Mutating a nanobody against archaeal RNA polymerase subunit Rpo6

The target is the DNA-directed RNA polymerase subunit Rpo6 from Archaea: MTLDDPYRRPLTRYEKARIIAGRALQLSFGAFPLVPVKPDDRPIDIARREFEAGVLPIIIRRRRPDGSYVDIPLKELIKPVEEVA

The starting nanobody, numbered sequentially rather than by an antibody scheme: QLQLVESGGGLVQAGGSLRLSCTASGSTGNMGWFRQGPGKEREFVAYISSNGGTTYYADSVKGRFTISRDNAKNTLYLQMNSLKSEDTAVYYCAASLLVSGPFQQVWGKGTRVTVSS

Predicted structure:
């Protein structure tokens, strides 16, 4: 793998789950929702919709092999992830 | 209980400006604006924290809209500049409740903004 593309890889399922869970916790403590809330939503449902809408103000830091960092807005890494059963 | 009333909507030419207001019947936490264009889902526009110290904007309005609040008057504002036809929508004020329990979001009835080309 070349050193030129480490910051272009999609989010892993682990990274996505961490982001959504952390946001759900913030919502549980009264954070302002960035999408409309539906009557029976749980915080995790809201967080998942926020993630998919690309509205979360989160920066992902990725480390290059030379020790430098690349900071990438979350919205640039959001891709369809469910193509495999 | 908590009631939110928007005002300031109207017809404006593209490139123009408009200021929306939202008055709350009591103290609120974080507040924000959403909008719903014709045939579209309601979408986030901007929010401001309860003490006014943090703001956040949707990319489509960043640099053109400014959210602010006056907590002494329980009033939220949205200054909309450089309006485009895509900004045509019903604009809704929203507030988070400060109390514990299931997550709750309070809405106003909306104010219509029409941007003519």
């Amino acid at each position: 793998m070349t050193l030129d593309d480490p910051y272009r890889r999609p989010l892993t399922r682990y990274e996505k789950a961490r982001i959504i869970a952390g946001r759900a916790l913030q919502l549980s403590f009264g954070a302002f929702p960035l999408v409309p809330v539906k009557p029976d939503d749980r915080p995790i449902d809201i967080a998942r919709r926020e993630f998919e809408a690309g509205v979360l103000p989160i920066i992902i830091r990725r480390r290059r092999p030379d020790g430098s960092y690349v900071d990438i807005p979350l919205k640039e890494l959001i891709k369809p992830v469910e193509e495999v059963a | 209980q908590l009631q939110l009333v928007e005002s300031g909507g109207g017809l404006v030419q593209a490139g123009g400006s408009l200021r929306l207001s939202c008055t709350a019947s009591g103290s609120t936490g974080n507040m924000g604006w959403f909008r719903q264009g014709p045939g579209k889902e309601r979408e986030f526009v901007a929010y401001i924290s309860s003490n006014g110290g943090t703001t956040y904007y949707a990319d489509s309005v960043k640099g053109r809209f400014t959210i602010s609040r006056d907590n002494a008057k329980n009033t939220l504002y949205l200054q909309m500049n450089s309006l485009k036809s895509e900004d045509t929508a019903v604009y809704y004020c929203a507030a988070s409740l400060l109390v514990s329990g299931p997550f709750q979001q309070v809405w106003g009835k909306g104010t219509r903004v029409t941007v003519s080309s």

All structures and binding changes here are computational predictions, not laboratory measurements.

1. Ala94Leu leaves predicted binding about where it was. The mutation puts a larger hydrophobic side chain at the base of the binder's CDR3 loop, but neither version has a reliable placement on the target, so there are no contacts to compare. The starting nanobody remains the reference, the design to beat.

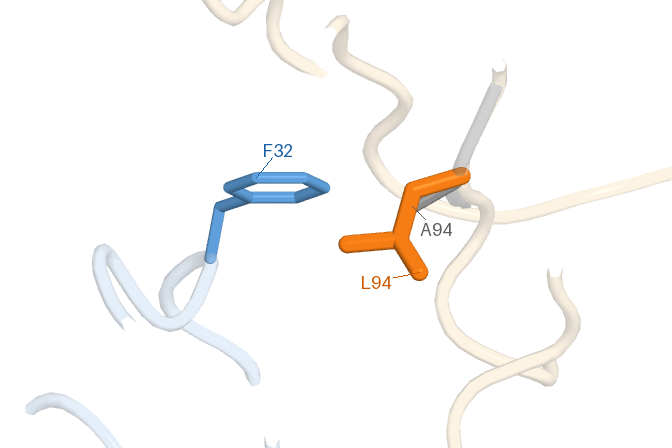
Ala94Leu beside target Phe32, with the old side chain in gray, the new one in orange and the target in blue. Throughout, dashed lines are the polar contacts of just the one model drawn; the text counts only contacts that most of the models share.

2. Met31Ile/Gly32Leu/Tyr47Arg/Phe103Leu underperforms the reference in silico. It adds branched side chains just after CDR1, a positive charge at the edge of CDR2 and a smaller hydrophobe in CDR3. No dependable binding mode emerges to explain the loss.

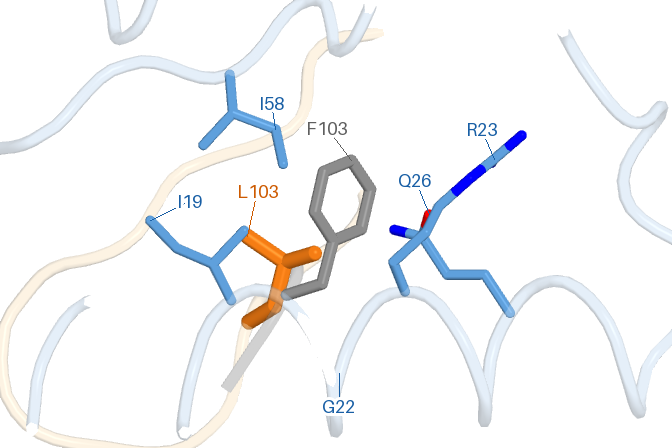
Phe103Leu with target Ile19, Arg23, Gln26 and Ile58, the old binder overlaid on the new pose.

3. Gly32Tyr/Tyr47Arg/Tyr56Arg/Phe103His is predicted to weaken binding. The tyrosines flanking CDR2 become cations, a glycine gains a ring and the CDR3 phenylalanine becomes more polar. The docking is too uncertain to say which of these matters.

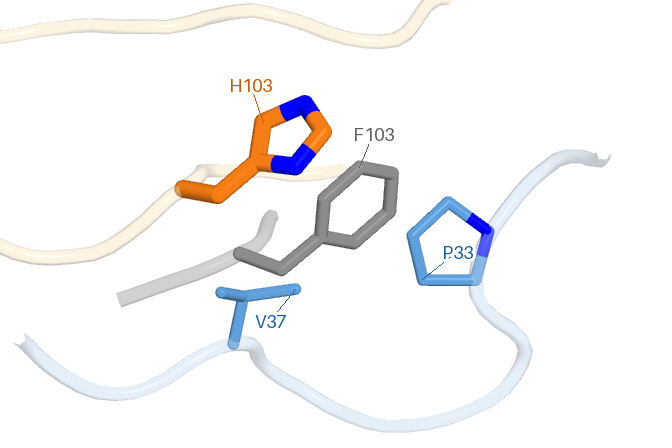
Phe103His with target Pro33 and Val37, the old binder overlaid on the new pose.

4. Met31Val/Tyr47Val/Phe103Val/Gln105Tyr is disfavored by the calculation. The valines offer less packing surface than the residues they replace, while the tyrosine adds bulk late in CDR3. Any effect on contacts is unresolved.

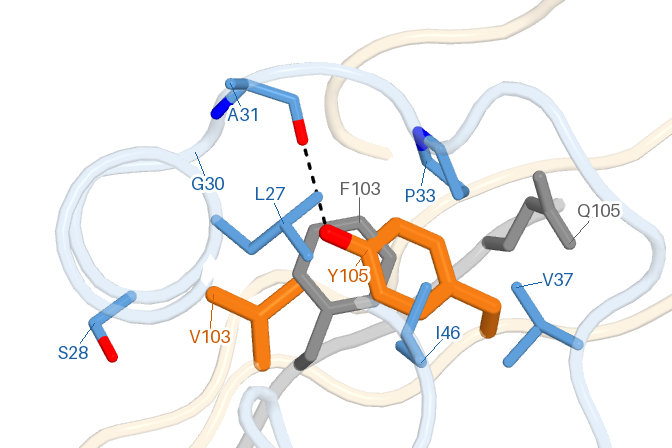
Gln105Tyr and Phe103Val with target residues including Leu27, Pro33, Val37 and Ile46.

5. With Ala94Trp, predicted binding weakens. Leucine is neutral here, so the much larger indole may be more than this position can use, though there is no trustworthy pose to confirm that.

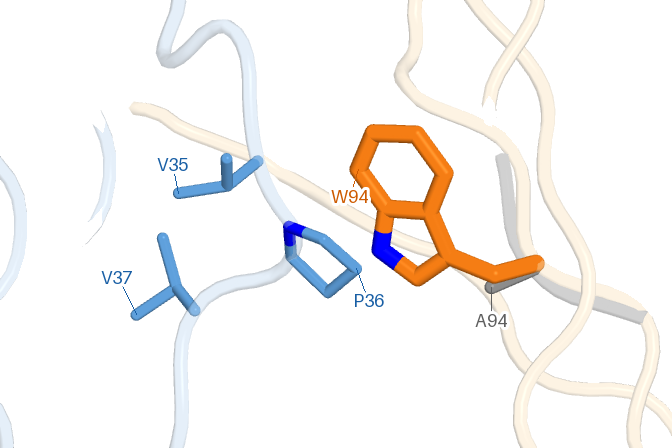
Ala94Trp with target Val35, Pro36 and Val37, the old binder overlaid on the new pose.

6. Asn30Ser/Gly32Leu/Tyr56Arg/Phe103Tyr underperforms in silico. It shortens a polar CDR1 residue, adds bulk nearby, introduces a charge after CDR2 and gives the CDR3 ring a hydroxyl. The binder still has no well-defined site.

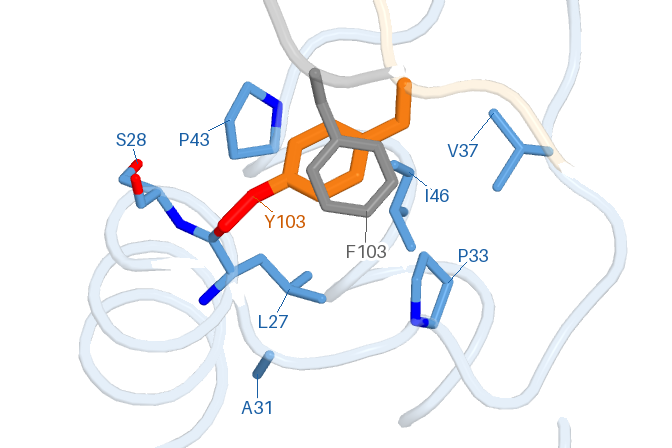
Phe103Tyr with target residues including Leu27, Pro33, Pro43 and Ile46.

7. Tyr47Ile/Gln105Leu is disfavored relative to the reference. Both mutations exchange hydrogen-bonding side chains for aliphatic ones, and that extra hydrophobicity does not settle the binder on the target.

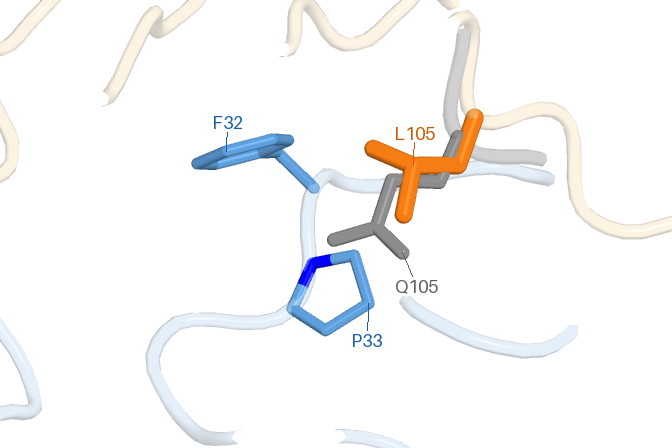
Gln105Leu with target Phe32 and Pro33, the old binder overlaid on the new pose.

8. Tyr47Val/Gln105Val is also predicted to weaken binding. Both aliphatic pairs lose, which suggests that the binder's Tyr47, Gln105 or both supply something they lack. No reliable contacts show what that is.

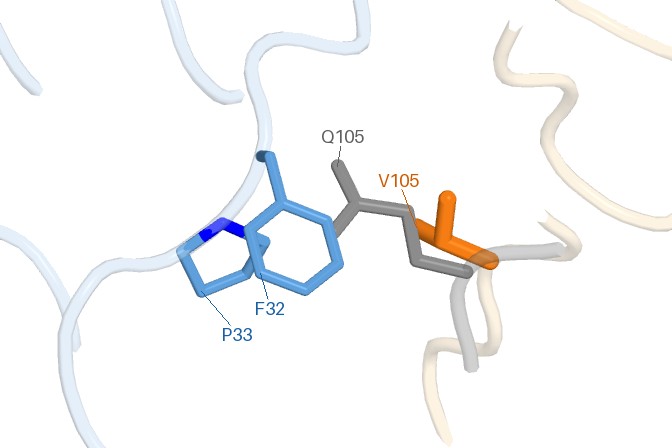
Gln105Val with target Phe32 and Pro33, the old binder overlaid on the new pose.

9. Ser96Arg outperforms the reference in silico. Where the serine version has no credible pose, this CDR3 arginine hydrogen-bonds to the backbone of target Leu27 and Ala31 and rests against target Gly30. Here a target helix gives way to a loop, an arrangement that often leaves carbonyl oxygens exposed. Arginine's reach and hydrogen-bond donors probably let it anchor there as serine cannot. This design becomes the reference.

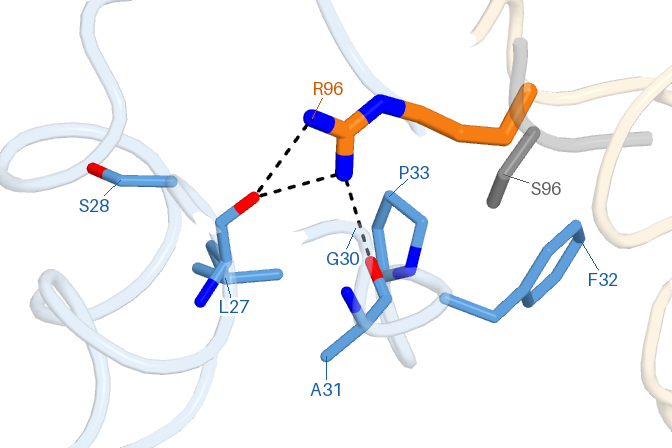
Ser96Arg with target residues including Leu27, Gly30 and Ala31.

10. Tyr47Trp/Tyr56Gly/Ala94Leu/Gln104Tyr is predicted to strengthen binding greatly. Binder Ala94 only grazes target Phe32, whereas Leu94 sits against target Phe32, Pro33 and Val37. Binder Trp47 keeps the tyrosine's contact with target Phe32 but drops Leu34. Tyr56Gly gives up contacts with target Leu34 and Pro57, and binder position 104 has no consistent partner before or after. Elsewhere, binder Arg96 picks up target Pro33, binder Trp107 gains a hydrogen bond to the backbone of target Val37, and binder Phe103 leaves target Pro33, Val37 and Ile46. Leu94, neutral in design 1, may pay off once the arginine holds it against a hydrophobic patch, but the credit cannot be divided. All four mutations carry forward into the new reference.

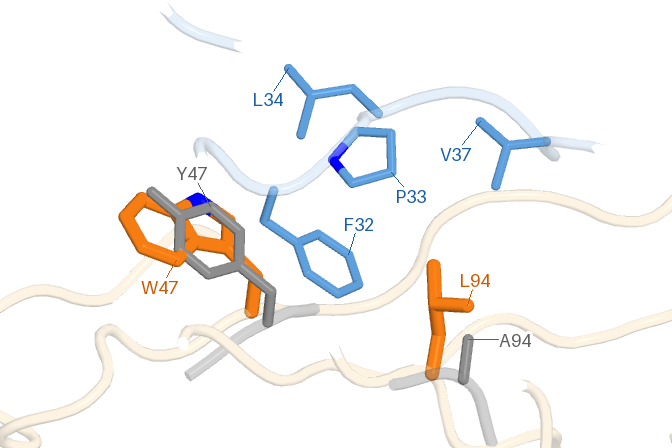
Tyr47Trp and Ala94Leu with target Phe32, Pro33, Leu34 and Val37.

11. Trp47Pro/Phe103Tyr is strongly disfavored by the calculation. In the reference, binder Trp47 lies against target Phe32, and binder Phe103 against target Phe29 and Gly30. The variant no longer docks convincingly. Proline removes an aromatic surface and may distort its strand, although the added hydroxyl at 103 could also contribute.

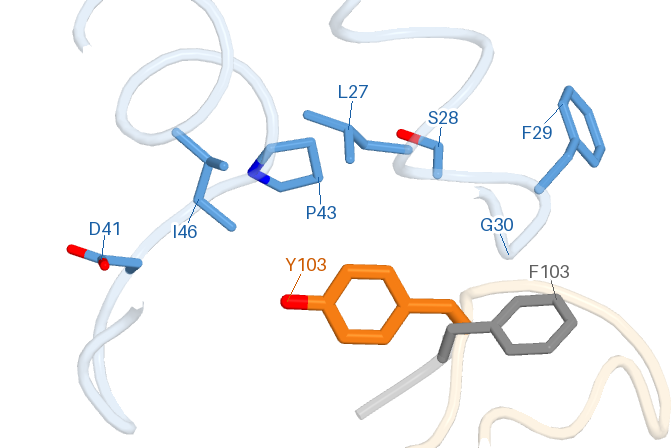
Phe103Tyr with target residues including Leu27, Phe29, Gly30 and Ile46.

12. Trp47Tyr/Leu94Ala/Arg96Gln/Leu97Ile underperforms by a wide margin in silico. Binder Gln96 loses the arginine's backbone hydrogen bonds and only brushes target Gly30 through Pro33. Binder Ala94 hardly reaches target Phe32, and the bond from binder Trp107 to target Val37 disappears. Binder Tyr47 still covers target Phe32 and regains Leu34, while position 97 makes no lasting contact either way. The likely cause is a looser hold on the target loop.

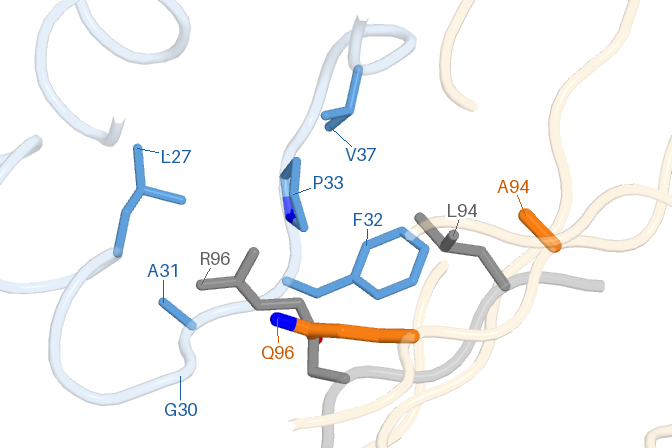
Arg96Gln and Leu94Ala with target Leu27, Gly30 through Pro33, and Val37.

13. With Asn30Asp/Leu94Tyr/Phe103Leu/Gln105Met, predicted binding weakens sharply and the pose becomes uncertain. In the reference, binder Asn30 hydrogen-bonds to the backbone of target Gly30, and binder Gln105 leans on target Val37. Aspartate lacks the amide's donor, tyrosine may crowd the space Leu94 fills, and leucine takes away the ring beside target Phe29. Any of these could matter.

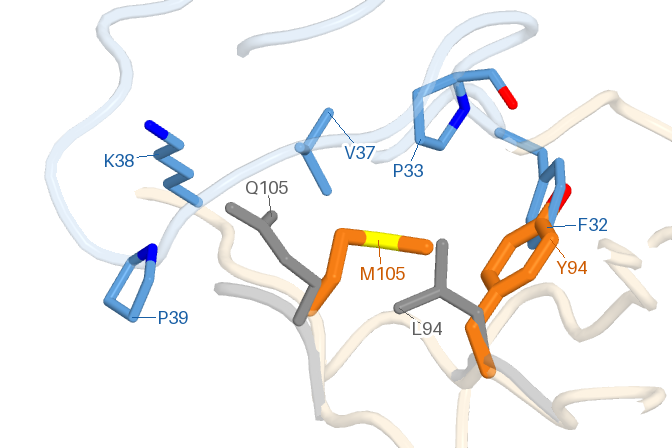
Gln105Met and Leu94Tyr with target Phe32, Pro33 and Val37 through Pro39, the variant overlaid on the earlier pose.

14. Arg96Leu is heavily disfavored in silico. Leucine's side chain cannot reproduce the hydrogen bonds to target Leu27 and Ala31, and the binder loses its defined placement. As a single mutation, this is direct evidence that the modelled interface depends on the arginine, probably through its polar tip.

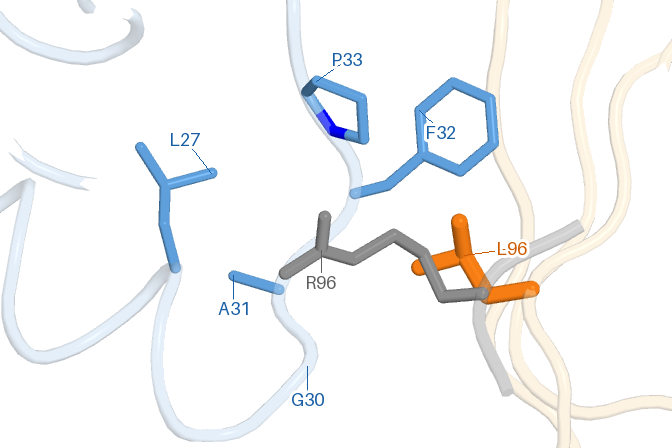
Arg96Leu with target Leu27 and Gly30 through Pro33.

15. Asn30Ile/Leu94Phe/Arg96Lys/Phe103Leu is predicted to weaken binding severely, and no reliable pose remains. Lysine keeps the charge but lacks the flat guanidinium group that bridges target Leu27 and Ala31. Binder Ile30 also cannot make the side-chain bond to target Gly30, and both hydrophobic positions change shape, so lysine alone cannot be blamed.

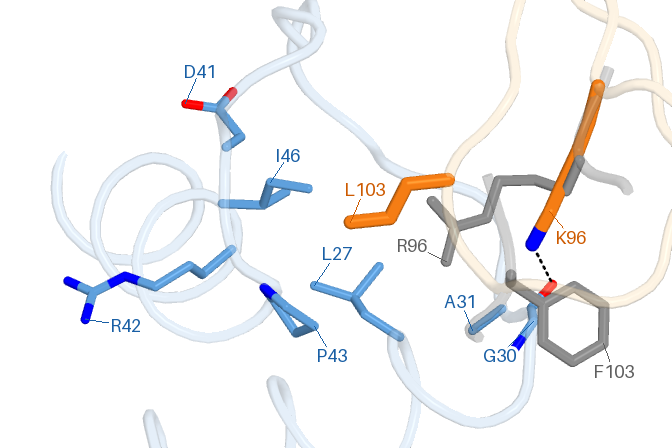
Arg96Lys and Phe103Leu with target residues including Leu27, Ala31, Pro43 and Ile46.

16. Asn30Gln/Gly32Asp/Leu94Glu/Phe103Met greatly underperforms in silico. The docking becomes unreliable even with binder Arg96 intact. Binder positions 32 and 94 both lie near target Phe32 in the reference, and burying carboxylates against that ring would probably cost hydration with nothing in return. The other two mutations may add to the loss.

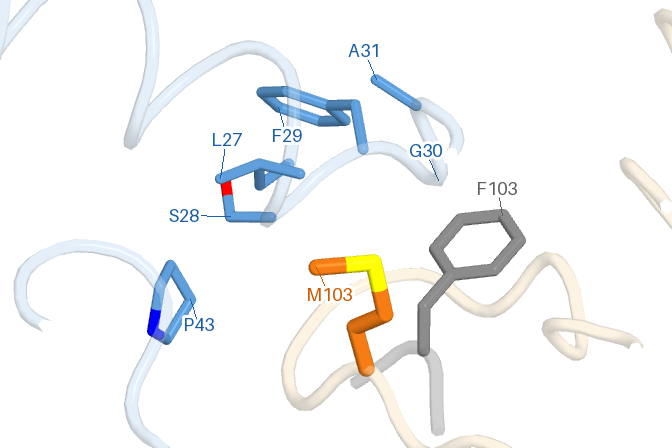
Phe103Met with target Leu27 through Ala31 and Pro43, the variant overlaid on the earlier pose.

17. Leu94Ala/Arg96Gln is disfavored by the calculation. This time binder Gln96 hydrogen-bonds to the backbone of target Gly30 and Ala31 and touches Phe32, but it misses target Leu27. Alanine gives up most of the leucine's packing, and binder Trp107 again loses its bond to target Val37. The drop is smaller than in design 12, suggesting that Trp47Tyr, Leu97Ile or both do further harm there.

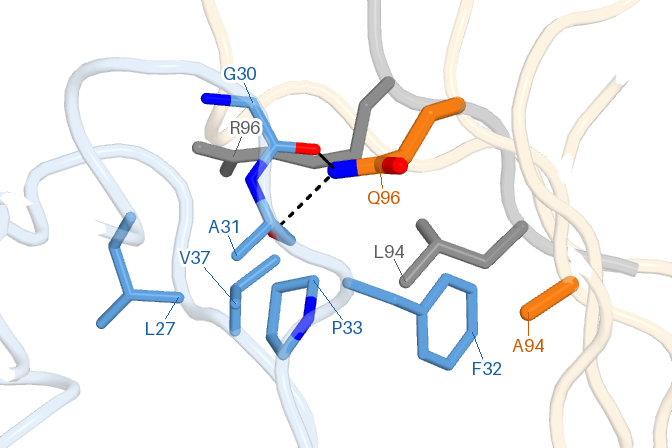
Arg96Gln and Leu94Ala with target residues including Gly30, Ala31, Phe32 and Val37.

18. Asn51Ser/Leu98Lys is favored by the calculation and becomes the reference. Neither the CDR2 position nor the CDR3 position touches the target consistently, before or after, so contacts do not explain the gain. An indirect effect on loop conformation is possible.

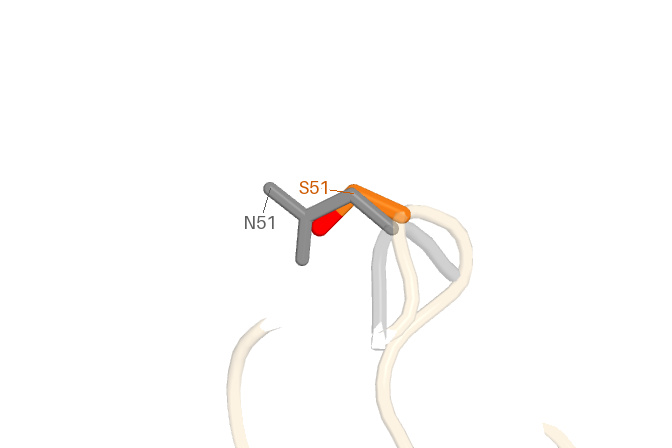
Asn51Ser, with no target residue near enough to draw.

19. Arg96Asn/Phe103Ile is predicted to weaken binding greatly. The short asparagine keeps only the contact with target Phe32, and binder Ile103 meets target Leu27 and Ile46 instead of Phe29 and Gly30. The binder shifts: its Arg42 leaves target Pro36, its Leu94 leaves target Pro33, and its Gln105 trades a hydrogen bond to the backbone of target Lys38 for one to Val37. A new salt bridge between binder Asp59 and target Lys75 apparently cannot make up for these losses.

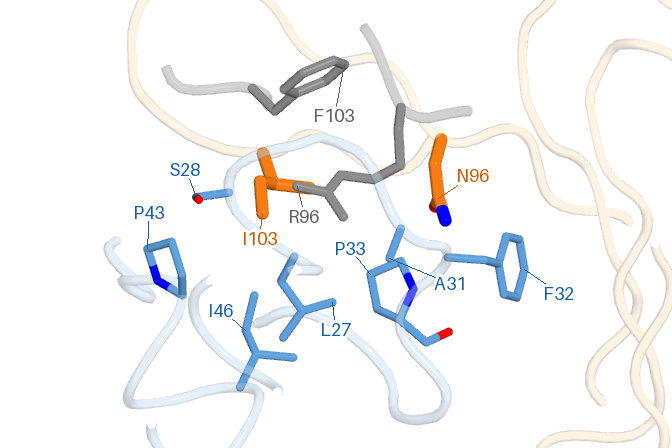
Arg96Asn and Phe103Ile with target residues including Leu27, Ala31, Phe32 and Ile46.

The best overall is design 18, which carries Tyr47Trp/Asn51Ser/Tyr56Gly/Ala94Leu/Ser96Arg/Leu98Lys/Gln104Tyr. It far outperforms the starting nanobody in silico, though confidence in its modelled interface is only moderate.

Its sequence is: QLQLVESGGGLVQAGGSLRLSCTASGSTGNMGWFRQGPGKEREFVAWISSSGGTTGYADSVKGRFTISRDNAKNTLYLQMNSLKSEDTAVYYCLARLKVSGPFYQVWGKGTRVTVSS

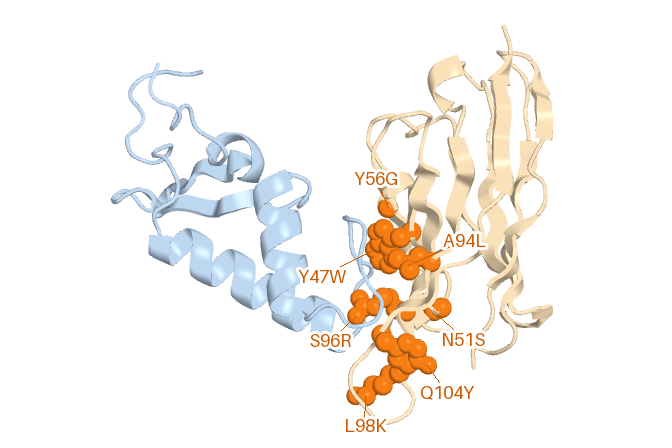
The whole final complex, with the target in pale blue, the binder in pale orange and side chains that differ from the start as orange spheres.

The predictions favor a binder that hydrogen-bonds to the target's backbone between Leu27 and Pro39 while covering the hydrophobic side chains along that stretch. The best-supported choice is arginine at binder position 96, which reaches the backbone of target Leu27 and Ala31. Every design that replaces it loses ground. Other polar side chains extend this hold: binder Asn30 bonds to the backbone of target Gly30, binder Trp107 to that of target Val37, and binder Gln105 to that of target Lys38 and Pro39.

The hydrophobic center is target Phe32. Around it, the favored binder has a medium-sized aliphatic residue, Leu94, and the aromatic residues Trp47, Phe34 and Phe44. Those two framework phenylalanines also cover target Leu34, though neither is tested by mutation. Binder Phe103 adds a ring against target Phe29 and Gly30.

The calculations argue most clearly against giving up the binder's Arg96. With less certainty, because the evidence comes mostly from combined mutations, they also disfavor alanine or an aromatic ring in place of its Leu94, proline at 47, replacing its Asn30 or Phe103, and placing acidic side chains beside target Phe32.